Editing an antibody against a Eubacteriales protein

The binder covers a surface of helix, strands and loops, where aromatic side chains lie among acidic ones. The target is a large polyvalent protein associated domain-containing protein from Eubacteriales, possibly just one domain of it, and the binder is an antibody Fv.

Target sequence: MMDFMKACDLARNIFVKRDYKDGLCEIFDSGDRWIFFGRIFEEGVVEYGNCPVTVDKETGQCEDFPISDIQNYDLYYESKPIKVPSEYVIKD

Starting design: VH: EVKLEESGGGLVQAGGSMKLSCVASGFIFSQHAINWVRQSPEKGLEWVAEIKGKAEGSATHYAESVKGRFSISRDDSRSTVYLQMNNLRAEDTGIYYCTRPKSEFSRDAKYWGQGTSVTVSS VL: DIVLTQSPASLAVSPGQRATISCRPSESLKDGEVNFLNWFQQKPGQPPKLLIYAGTKLKSGVPARFTGSGSGTDFSLNIHPMEEDDIAMYFCQQYLKGPPTFGGGTKLEIK

Computed backbone of the complex, before any changes:
Amino acid sequence: MMDFMKACDLARNIFVKRDYKDGLCEIFDSGDRWIFFGRIFEEGVVEYGNCPVTVDKETGQCEDFPISDIQNYDLYYESKPIKVPSEYVIKD
Amino acid sequence: EVKLEESGGGLVQAGGSMKLSCVASGFIFSQHAINWVRQSPEKGLEWVAEIKGKAEGSATHYAESVKGRFSISRDDSRSTVYLQMNNLRAEDTGIYYCTRPKSEFSRDAKYWGQGTSVTVSS
Amino acid sequence: DIVLTQSPASLAVSPGQRATISCRPSESLKDGEVNFLNWFQQKPGQPPKLLIYAGTKLKSGVPARFTGSGSGTDFSLNIHPMEEDDIAMYFCQQYLKGPPTFGGGTKLEIK
Repeated sequence: MMDFMKACDLARNIFVKRDYKDGLCEIFDSGDRWIFFGRIFEEGVVEYGNCPVTVDKETGQCEDFPISDIQNYDLYYESKPIKVPSEYVIKD
Repeated sequence: EVKLEESGGGLVQAGGSMKLSCVASGFIFSQHAINWVRQSPEKGLEWVAEIKGKAEGSATHYAESVKGRFSISRDDSRSTVYLQMNNLRAEDTGIYYCTRPKSEFSRDAKYWGQGTSVTVSS
Repeated sequence: DIVLTQSPASLAVSPGQRATISCRPSESLKDGEVNFLNWFQQKPGQPPKLLIYAGTKLKSGVPARFTGSGSGTDFSLNIHPMEEDDIAMYFCQQYLKGPPTFGGGTKLEIK
């Protein structure tokens, strides 16, 4: 079983490598995987290009999770929100 | 669990003012957009106003029918959104809901409060 | 703003029969494989409750007699078989573009 805080680190590191803001915007529990959203939006810039990632709760496997895919959308939309731990909240 | 609870409705004379509140819990409030949606028997559900989260400068947007008369604001320390309604008209009568989308990456109305009733008498 | 034309405004259906409600957006709601359209049920004195999301996906806990169909600019909500518990107002909502907009509603009654 993958540790949740370690999964947060994995997702954060992926987002940093993508030049997203450092940290996590939202987290969802889809059952078998955690879904992580980062943020690329800057004030005055229209949101675009943001792709969530999943971390498998058992293996720790990380995958891109485009929600334009209906299978991913279904999983995302019914997923339960998890409060982002304070150390991963994007700084203002 | 995401929860939204509206208050502050009641009876008000046309031309009067009223301030609604929406108290939120179960999420990091400052990071989320909150919307007001109203409902009347004649017009159904109508989006009224939006206030963005802190990352988007708490930017505000209004339906044309309320622009200049209504003002949305937020107090992140109290996890509360306000709707100040001025120069009220009979057509503003309805049930006012605060709503939140599924995520900051969606524009749906997934989470709803129970609503607060506003009656504008002529 | 995207206008949602919902029809009929009112519909009376005998128990056991099929109710069909139409929602026609002024522009396509499809982006990728997803149609950004919700269906809500609203009973008196309650806030709207989500039935169908993404045009066709049944929300967990909603009875299978509710079916969403369609794509792009033409969507339908079907209720079969109709039950007395289904007496309510029904609304579609688009959430592809801001501001989110709603259909005018359909009042569903027992015939």

All structures and outcomes here are model predictions, and experiments might show otherwise. H: and L: mark the binder's heavy and light chains, numbered sequentially along each; unprefixed residues belong to the target. Each variant is built on and compared with the working design, the best so far.

1. Is predicted binding lost with H:Ser106Gly + L:Lys97Gln? Result: No, it is preserved, and the working design stays. H:Ser106 in CDR-H3 only grazes Tyr76, and glycine makes no steady contact. Neither lysine nor glutamine at L:97 in CDR-L3 engages the target, so both original side chains appear dispensable.

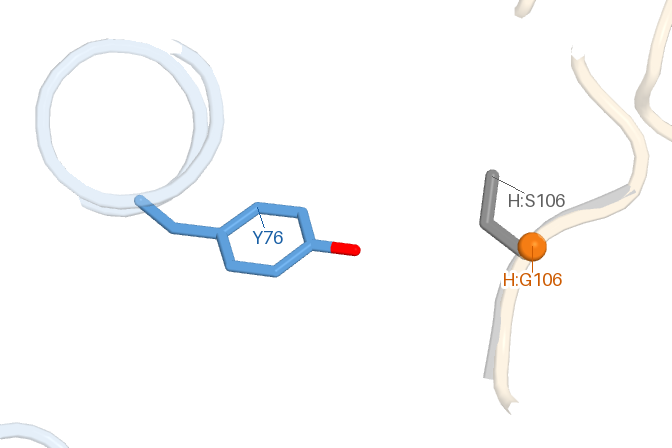
H:Ser106Gly beside Tyr76, with the old side chain gray, the new one orange and target residues blue. Throughout, dashed lines are the polar contacts of just the one model drawn; the text follows the consensus of the predictions, so the two can differ.

2. How does the model characterise binding with H:Ile28Leu + H:Ser106Pro + H:Asp108Ile? Result: Greatly impaired, with no reliable pose. Beforehand, H:Ile28 in CDR-H1 rests against Lys83, and H:Asp108 in CDR-H3 packs against and hydrogen-bonds to Tyr77. Isoleucine cannot make that side-chain bond, and proline may distort the loop, but the edits' effects cannot be separated.

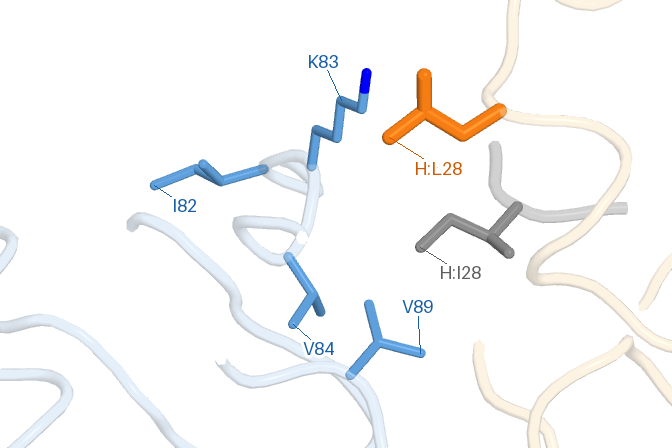
H:Ile28Leu with Ile82, Lys83, Val84 and Val89.

3. Is the L:Val34Ile variant predicted to bind more strongly or more weakly? Result: More strongly, and it becomes the working design. Both residues at this CDR-L1 position lie against Ser68, Ile70 and Tyr73. Isoleucine's extra carbon probably fills this largely hydrophobic patch better. The gain comes despite losses elsewhere, including the backbone hydrogen bond between L:Glu33 and Ser68.

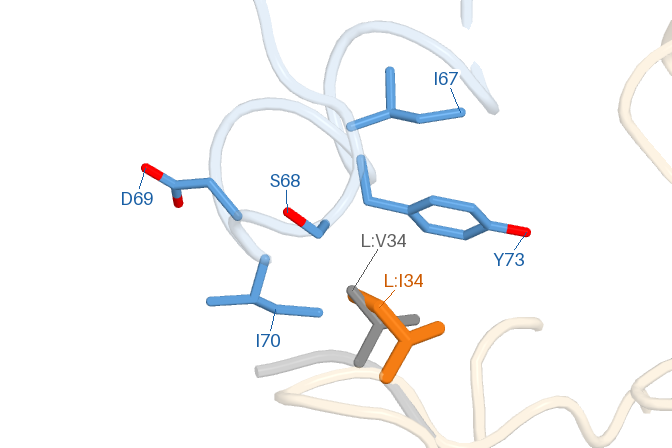
L:Val34Ile with Ile67, Ser68, Asp69, Ile70 and Tyr73.

4. Is the L:Gly32Asp + L:Lys57Arg version expected to be a better binder? Result: Yes, and both edits are carried forward. In CDR-L1, aspartate reaches Ser68, where glycine had no lasting contact. In CDR-L2, arginine keeps lysine's packing against Ile70 and its salt bridge to Asp74, whose carboxylate may suit the broader guanidinium group. Either edit could account for the gain.

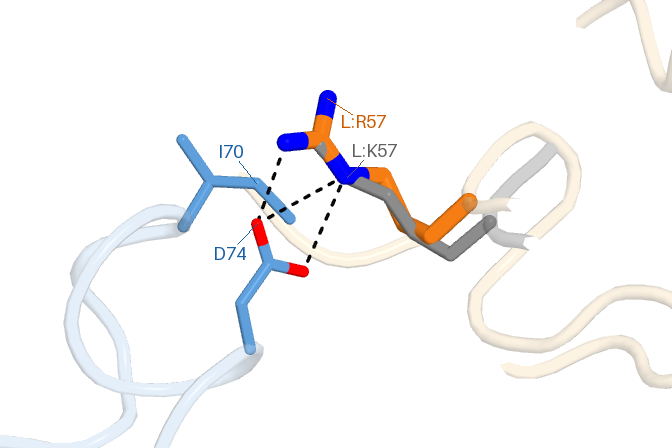
L:Lys57Arg with Ile70 and Asp74.

5. Is predicted binding lost with H:Lys102Met + H:Ser106Phe + H:Tyr111Asn? Result: Yes, it falls steeply, and the model finds no convincing pose. All these edits sit in CDR-H3. H:Lys102 lies against Phe28, Tyr76 and Tyr77 and hydrogen-bonds to the backbone of Tyr76, Tyr77 and Ser79. Methionine lacks the amine for this, a plausible cause. However, phenylalanine also adds bulk at H:106, and asparagine replaces a ring that brushes Ser79 and Pro81.

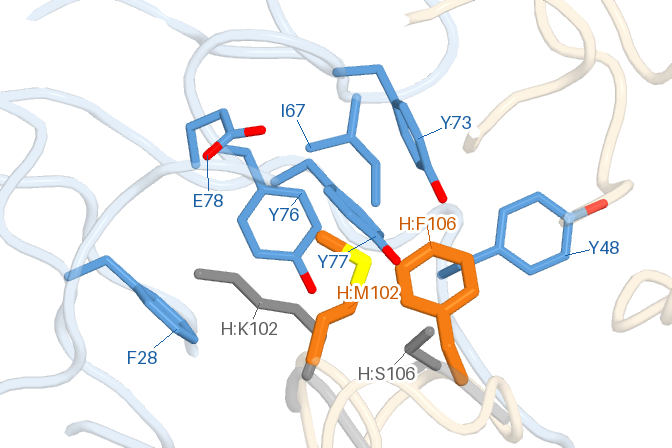
H:Lys102Met + H:Ser106Phe with Phe28, Tyr48, Ile67, Tyr73, Tyr76, Tyr77 and Glu78.

6. What is the predicted binding outcome of H:Ser106Arg? Result: Severely impaired binding. Arginine trades serine's faint contact with Tyr76 for an equally faint one with Tyr48, and neighbouring H:Arg107 loses a salt bridge to Glu47. Since glycine is tolerated here, a long, charged side chain probably disturbs a loop position suited to small residues.

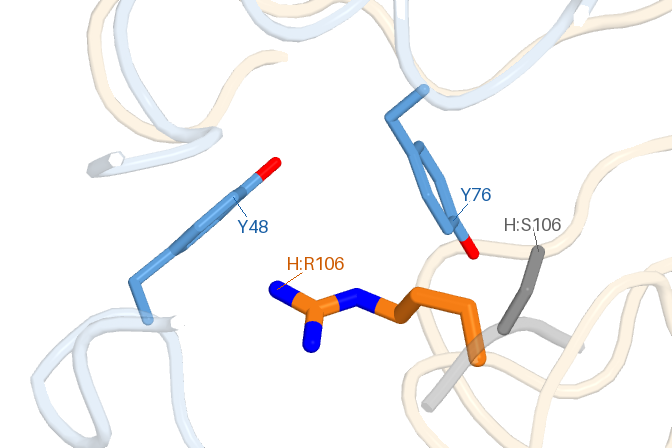
H:Ser106Arg with Tyr48 and Tyr76.

7. Is the H:Ile28Thr + H:Glu104Trp variant a stronger or weaker binder in the model? Result: Weaker. Threonine only skims Lys83 and Val84, whereas isoleucine packs against Lys83. In CDR-H3, tryptophan keeps glutamate's backbone hydrogen bond to Glu26 and adds packing against Cys25, Glu26 and Arg39. Meanwhile H:Ser103 slips off Phe28 and H:Arg107 off Glu47, so the large ring may displace its neighbours, though neither edit is tested alone.

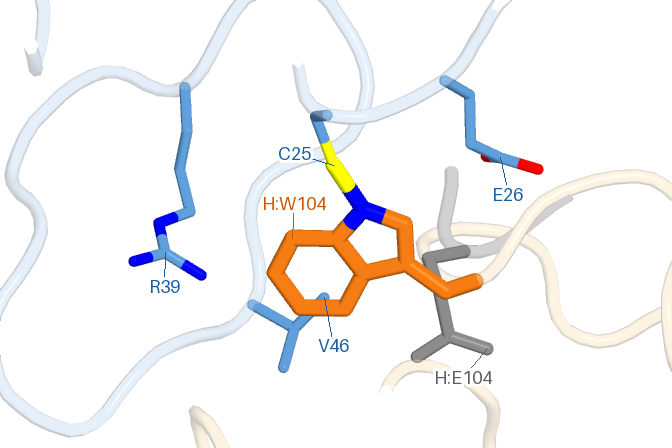
H:Glu104Trp with Cys25, Glu26, Arg39 and Val46.

8. Is the L:Tyr95Lys version predicted to bind better than the working design? Result: No, far more poorly, with no dependable pose. This CDR-L3 tyrosine hydrogen-bonds to Tyr73 and packs against Tyr77. A flexible, charged lysine probably cannot replace a rigid ring beside these aromatic residues.

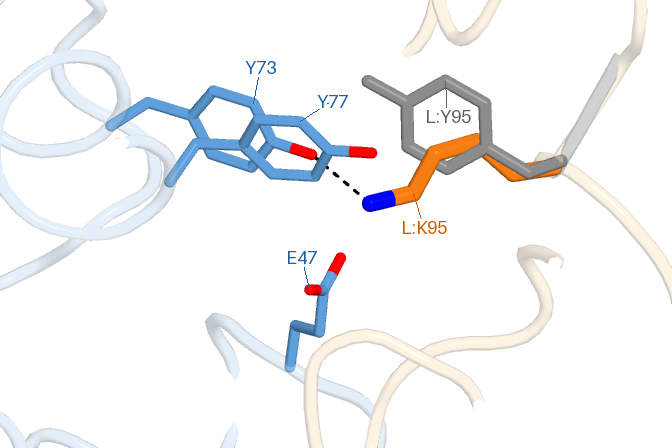
L:Tyr95Lys with Glu47, Tyr73 and Tyr77.

9. Is predicted binding lost with H:Ile28Gln + L:Phe36Tyr + L:Pro100Val? Result: No, it improves, and this becomes the working design. Glutamine keeps the packing against Lys83, extends it to Val84 and hydrogen-bonds to the Val84 backbone, which isoleucine's side chain cannot do. L:36 in CDR-L1 grazes Tyr73 before and after, and L:100 in CDR-L3 has no steady contact either way. Glutamine makes the visible change, but its share of the gain is unknown. The H:Arg107 salt bridge to Glu47 disappears here too, so it seems inessential.

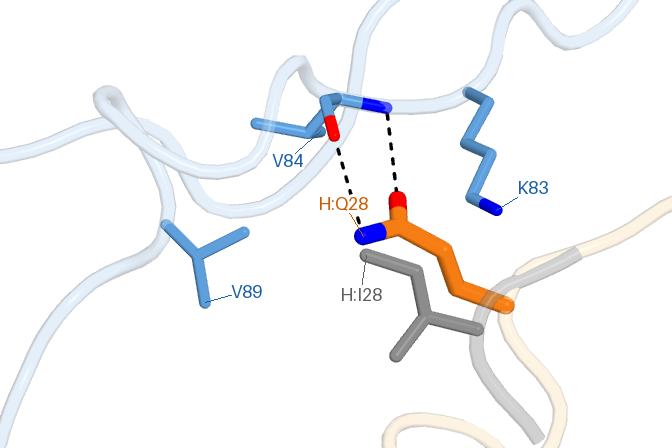
H:Ile28Gln with Lys83, Val84 and Val89.

10. How does the model characterise binding with H:Glu56Phe + H:Ser106Thr + L:Ile34Val? Result: Heavily impaired. Phenylalanine in CDR-H2 meets Arg39, where glutamate had no stable contact. Threonine, going beyond serine's light touch, packs against Tyr73 and Tyr76 and hydrogen-bonds to Tyr76. Valine keeps isoleucine's partners but undoes the edit of variant 3, which may contribute. The added contacts do not explain so large a decline.

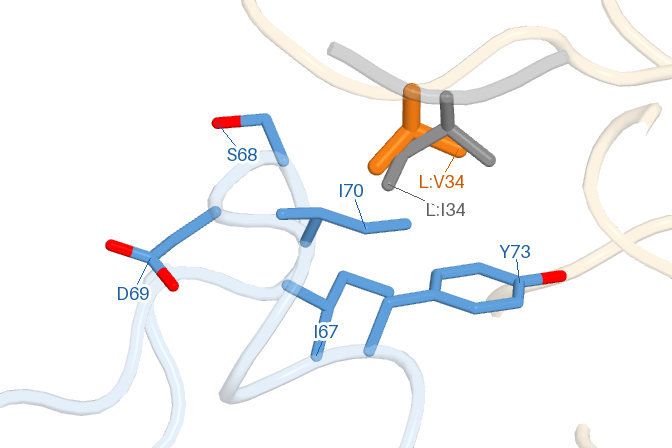
L:Ile34Val with Ile67, Ser68, Asp69, Ile70 and Tyr73.

11. Is the H:Gln28Thr + H:Arg107Tyr variant expected to be stronger or weaker? Result: Neither, it is about on par, and the working design stays. Threonine gives up glutamine's packing and hydrogen bond, only brushing Lys83 and Val84. Neither residue at H:107 holds a steady contact, while L:Tyr95 regains packing against Tyr77. Unless the edits offset each other, glutamine's bond matters little.

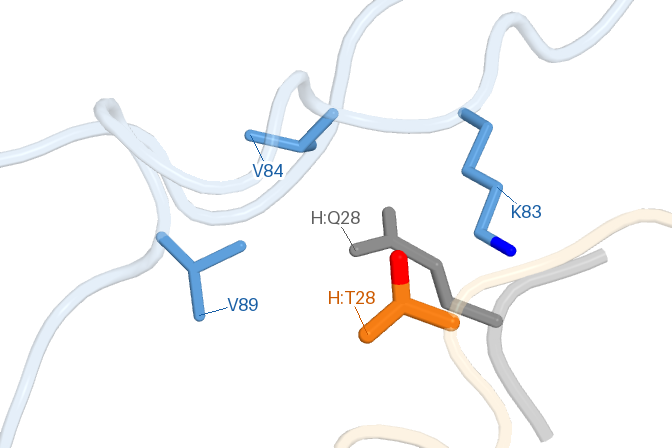
H:Gln28Thr with Lys83, Val84 and Val89.

12. Is the H:Ser103Asn + L:Glu33Leu version predicted to be a better binder? Result: No, a much poorer one. In CDR-H3, asparagine retains serine's contacts with Phe28 and Tyr76 and adds a hydrogen bond to Glu26. In CDR-L1, leucine loses glutamate's packing and hydrogen bond at Ile70 and scarcely reaches Ser68. That loss may outweigh relief from repulsion by nearby Asp69, or asparagine may crowd its site.

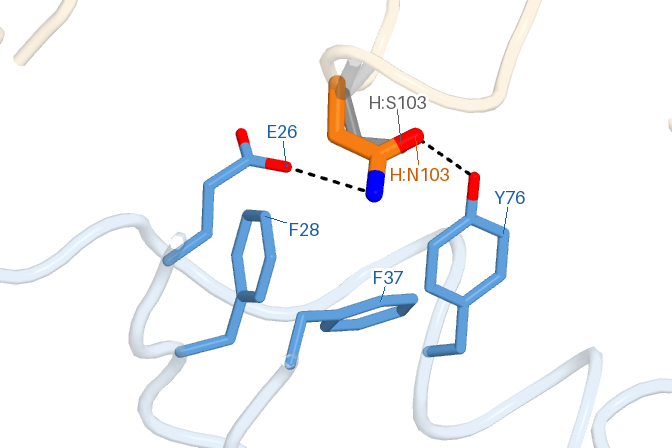
H:Ser103Asn with Glu26, Phe28, Phe37 and Tyr76.

13. Is predicted binding lost with H:Phe105Val + H:Asp108Asn + L:Ser60Asp? Result: Yes, it drops sharply, leaving no trustworthy pose. In CDR-H3, valine removes the ring lying against Cys25 and Phe37, and asparagine neutralises the aspartate bonded to Tyr77. In CDR-L2, aspartate replaces a serine hydrogen-bonded to Glu78, bringing like charges together. Any of these could be responsible.

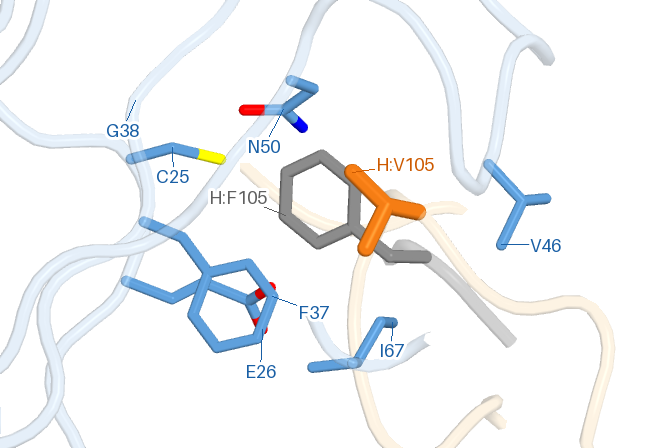
H:Phe105Val with Cys25, Glu26, Phe37, Gly38, Val46, Asn50 and Ile67.

14. What is the predicted binding outcome of L:Tyr95Glu? Result: Greatly impaired binding. Glutamate still hydrogen-bonds to Tyr73, but Tyr77 loses its packing with H:Asp108 and its hydrogen bond with L:Asn38, and new contacts elsewhere do not compensate. Together with variant 8, this suggests that the neutral ring supports the site around Tyr77 in a way neither charge can.

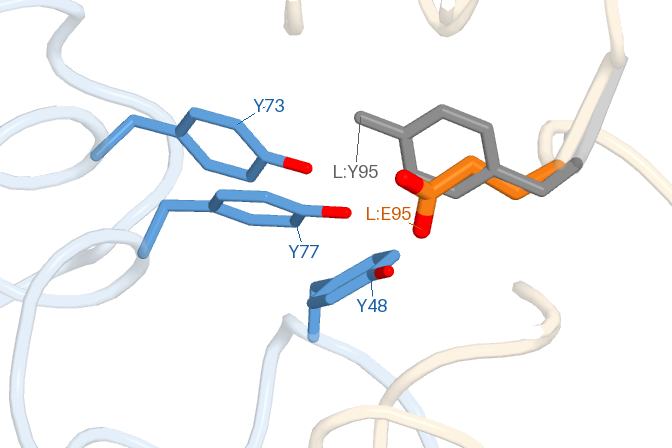
L:Tyr95Glu with Tyr48, Tyr73 and Tyr77.

15. Is the H:Arg107Met + H:Asp108Phe + L:Ile34Asn variant stronger or weaker in the model? Result: Far weaker, with no credible pose. H:Arg107 has no steady contact to lose. Phenylalanine removes the H:Asp108 hydrogen bond to Tyr77, and asparagine puts a polar group where isoleucine meets Ile70 and Tyr73. These two edits are the likelier causes, though neither is isolated.

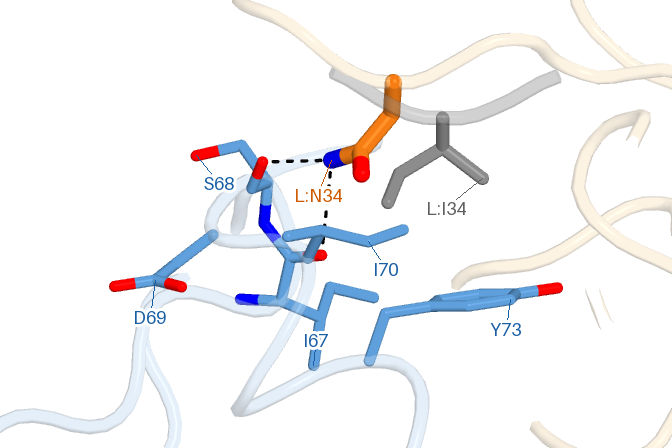
L:Ile34Asn with Ile67, Ser68, Asp69, Ile70 and Tyr73.

The best design is variant 9, predicted to bind far better than the start, with a confidently modelled interface. It carries H:Ile28Gln + L:Gly32Asp + L:Val34Ile + L:Phe36Tyr + L:Lys57Arg + L:Pro100Val.

Final design: VH: EVKLEESGGGLVQAGGSMKLSCVASGFQFSQHAINWVRQSPEKGLEWVAEIKGKAEGSATHYAESVKGRFSISRDDSRSTVYLQMNNLRAEDTGIYYCTRPKSEFSRDAKYWGQGTSVTVSS VL: DIVLTQSPASLAVSPGQRATISCRPSESLKDDEINYLNWFQQKPGQPPKLLIYAGTRLKSGVPARFTGSGSGTDFSLNIHPMEEDDIAMYFCQQYLKGPVTFGGGTKLEIK

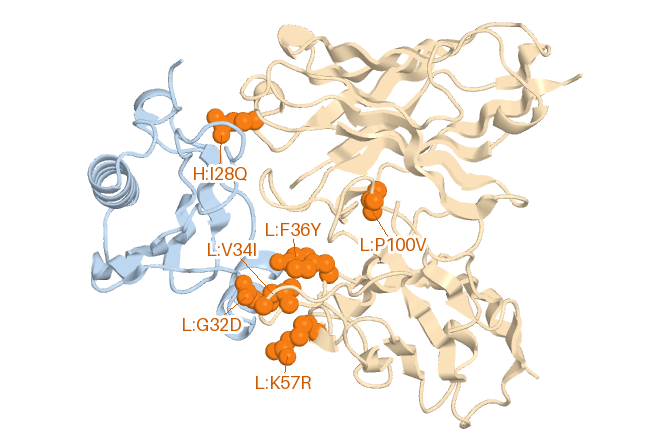
The final complex, target pale blue and binder pale orange, with side chains that differ from the start as orange spheres.

The predictions favor a binder that grips the helix from Ile70 to Glu78 while CDR-H3 covers Cys25, Phe28 and Phe37. Single edits give the clearest guidance: hydrophobic isoleucine at L:34, tyrosine rather than a charged residue at L:95, and a small residue rather than arginine at H:106.

Combined edits and modelled contacts more tentatively favor the amine of H:Lys102, the ring of H:Phe105, a positive charge at L:57 facing Asp74, and the hydrogen bonds of H:Ser103, H:Asp108, L:Glu33 and L:Ser60. H:28 and L:97 appear more forgiving. The changes to avoid are extra bulk at H:104 or H:106, a negative charge facing Glu78, and hydrophobic replacements for the polar groups that hold the helix.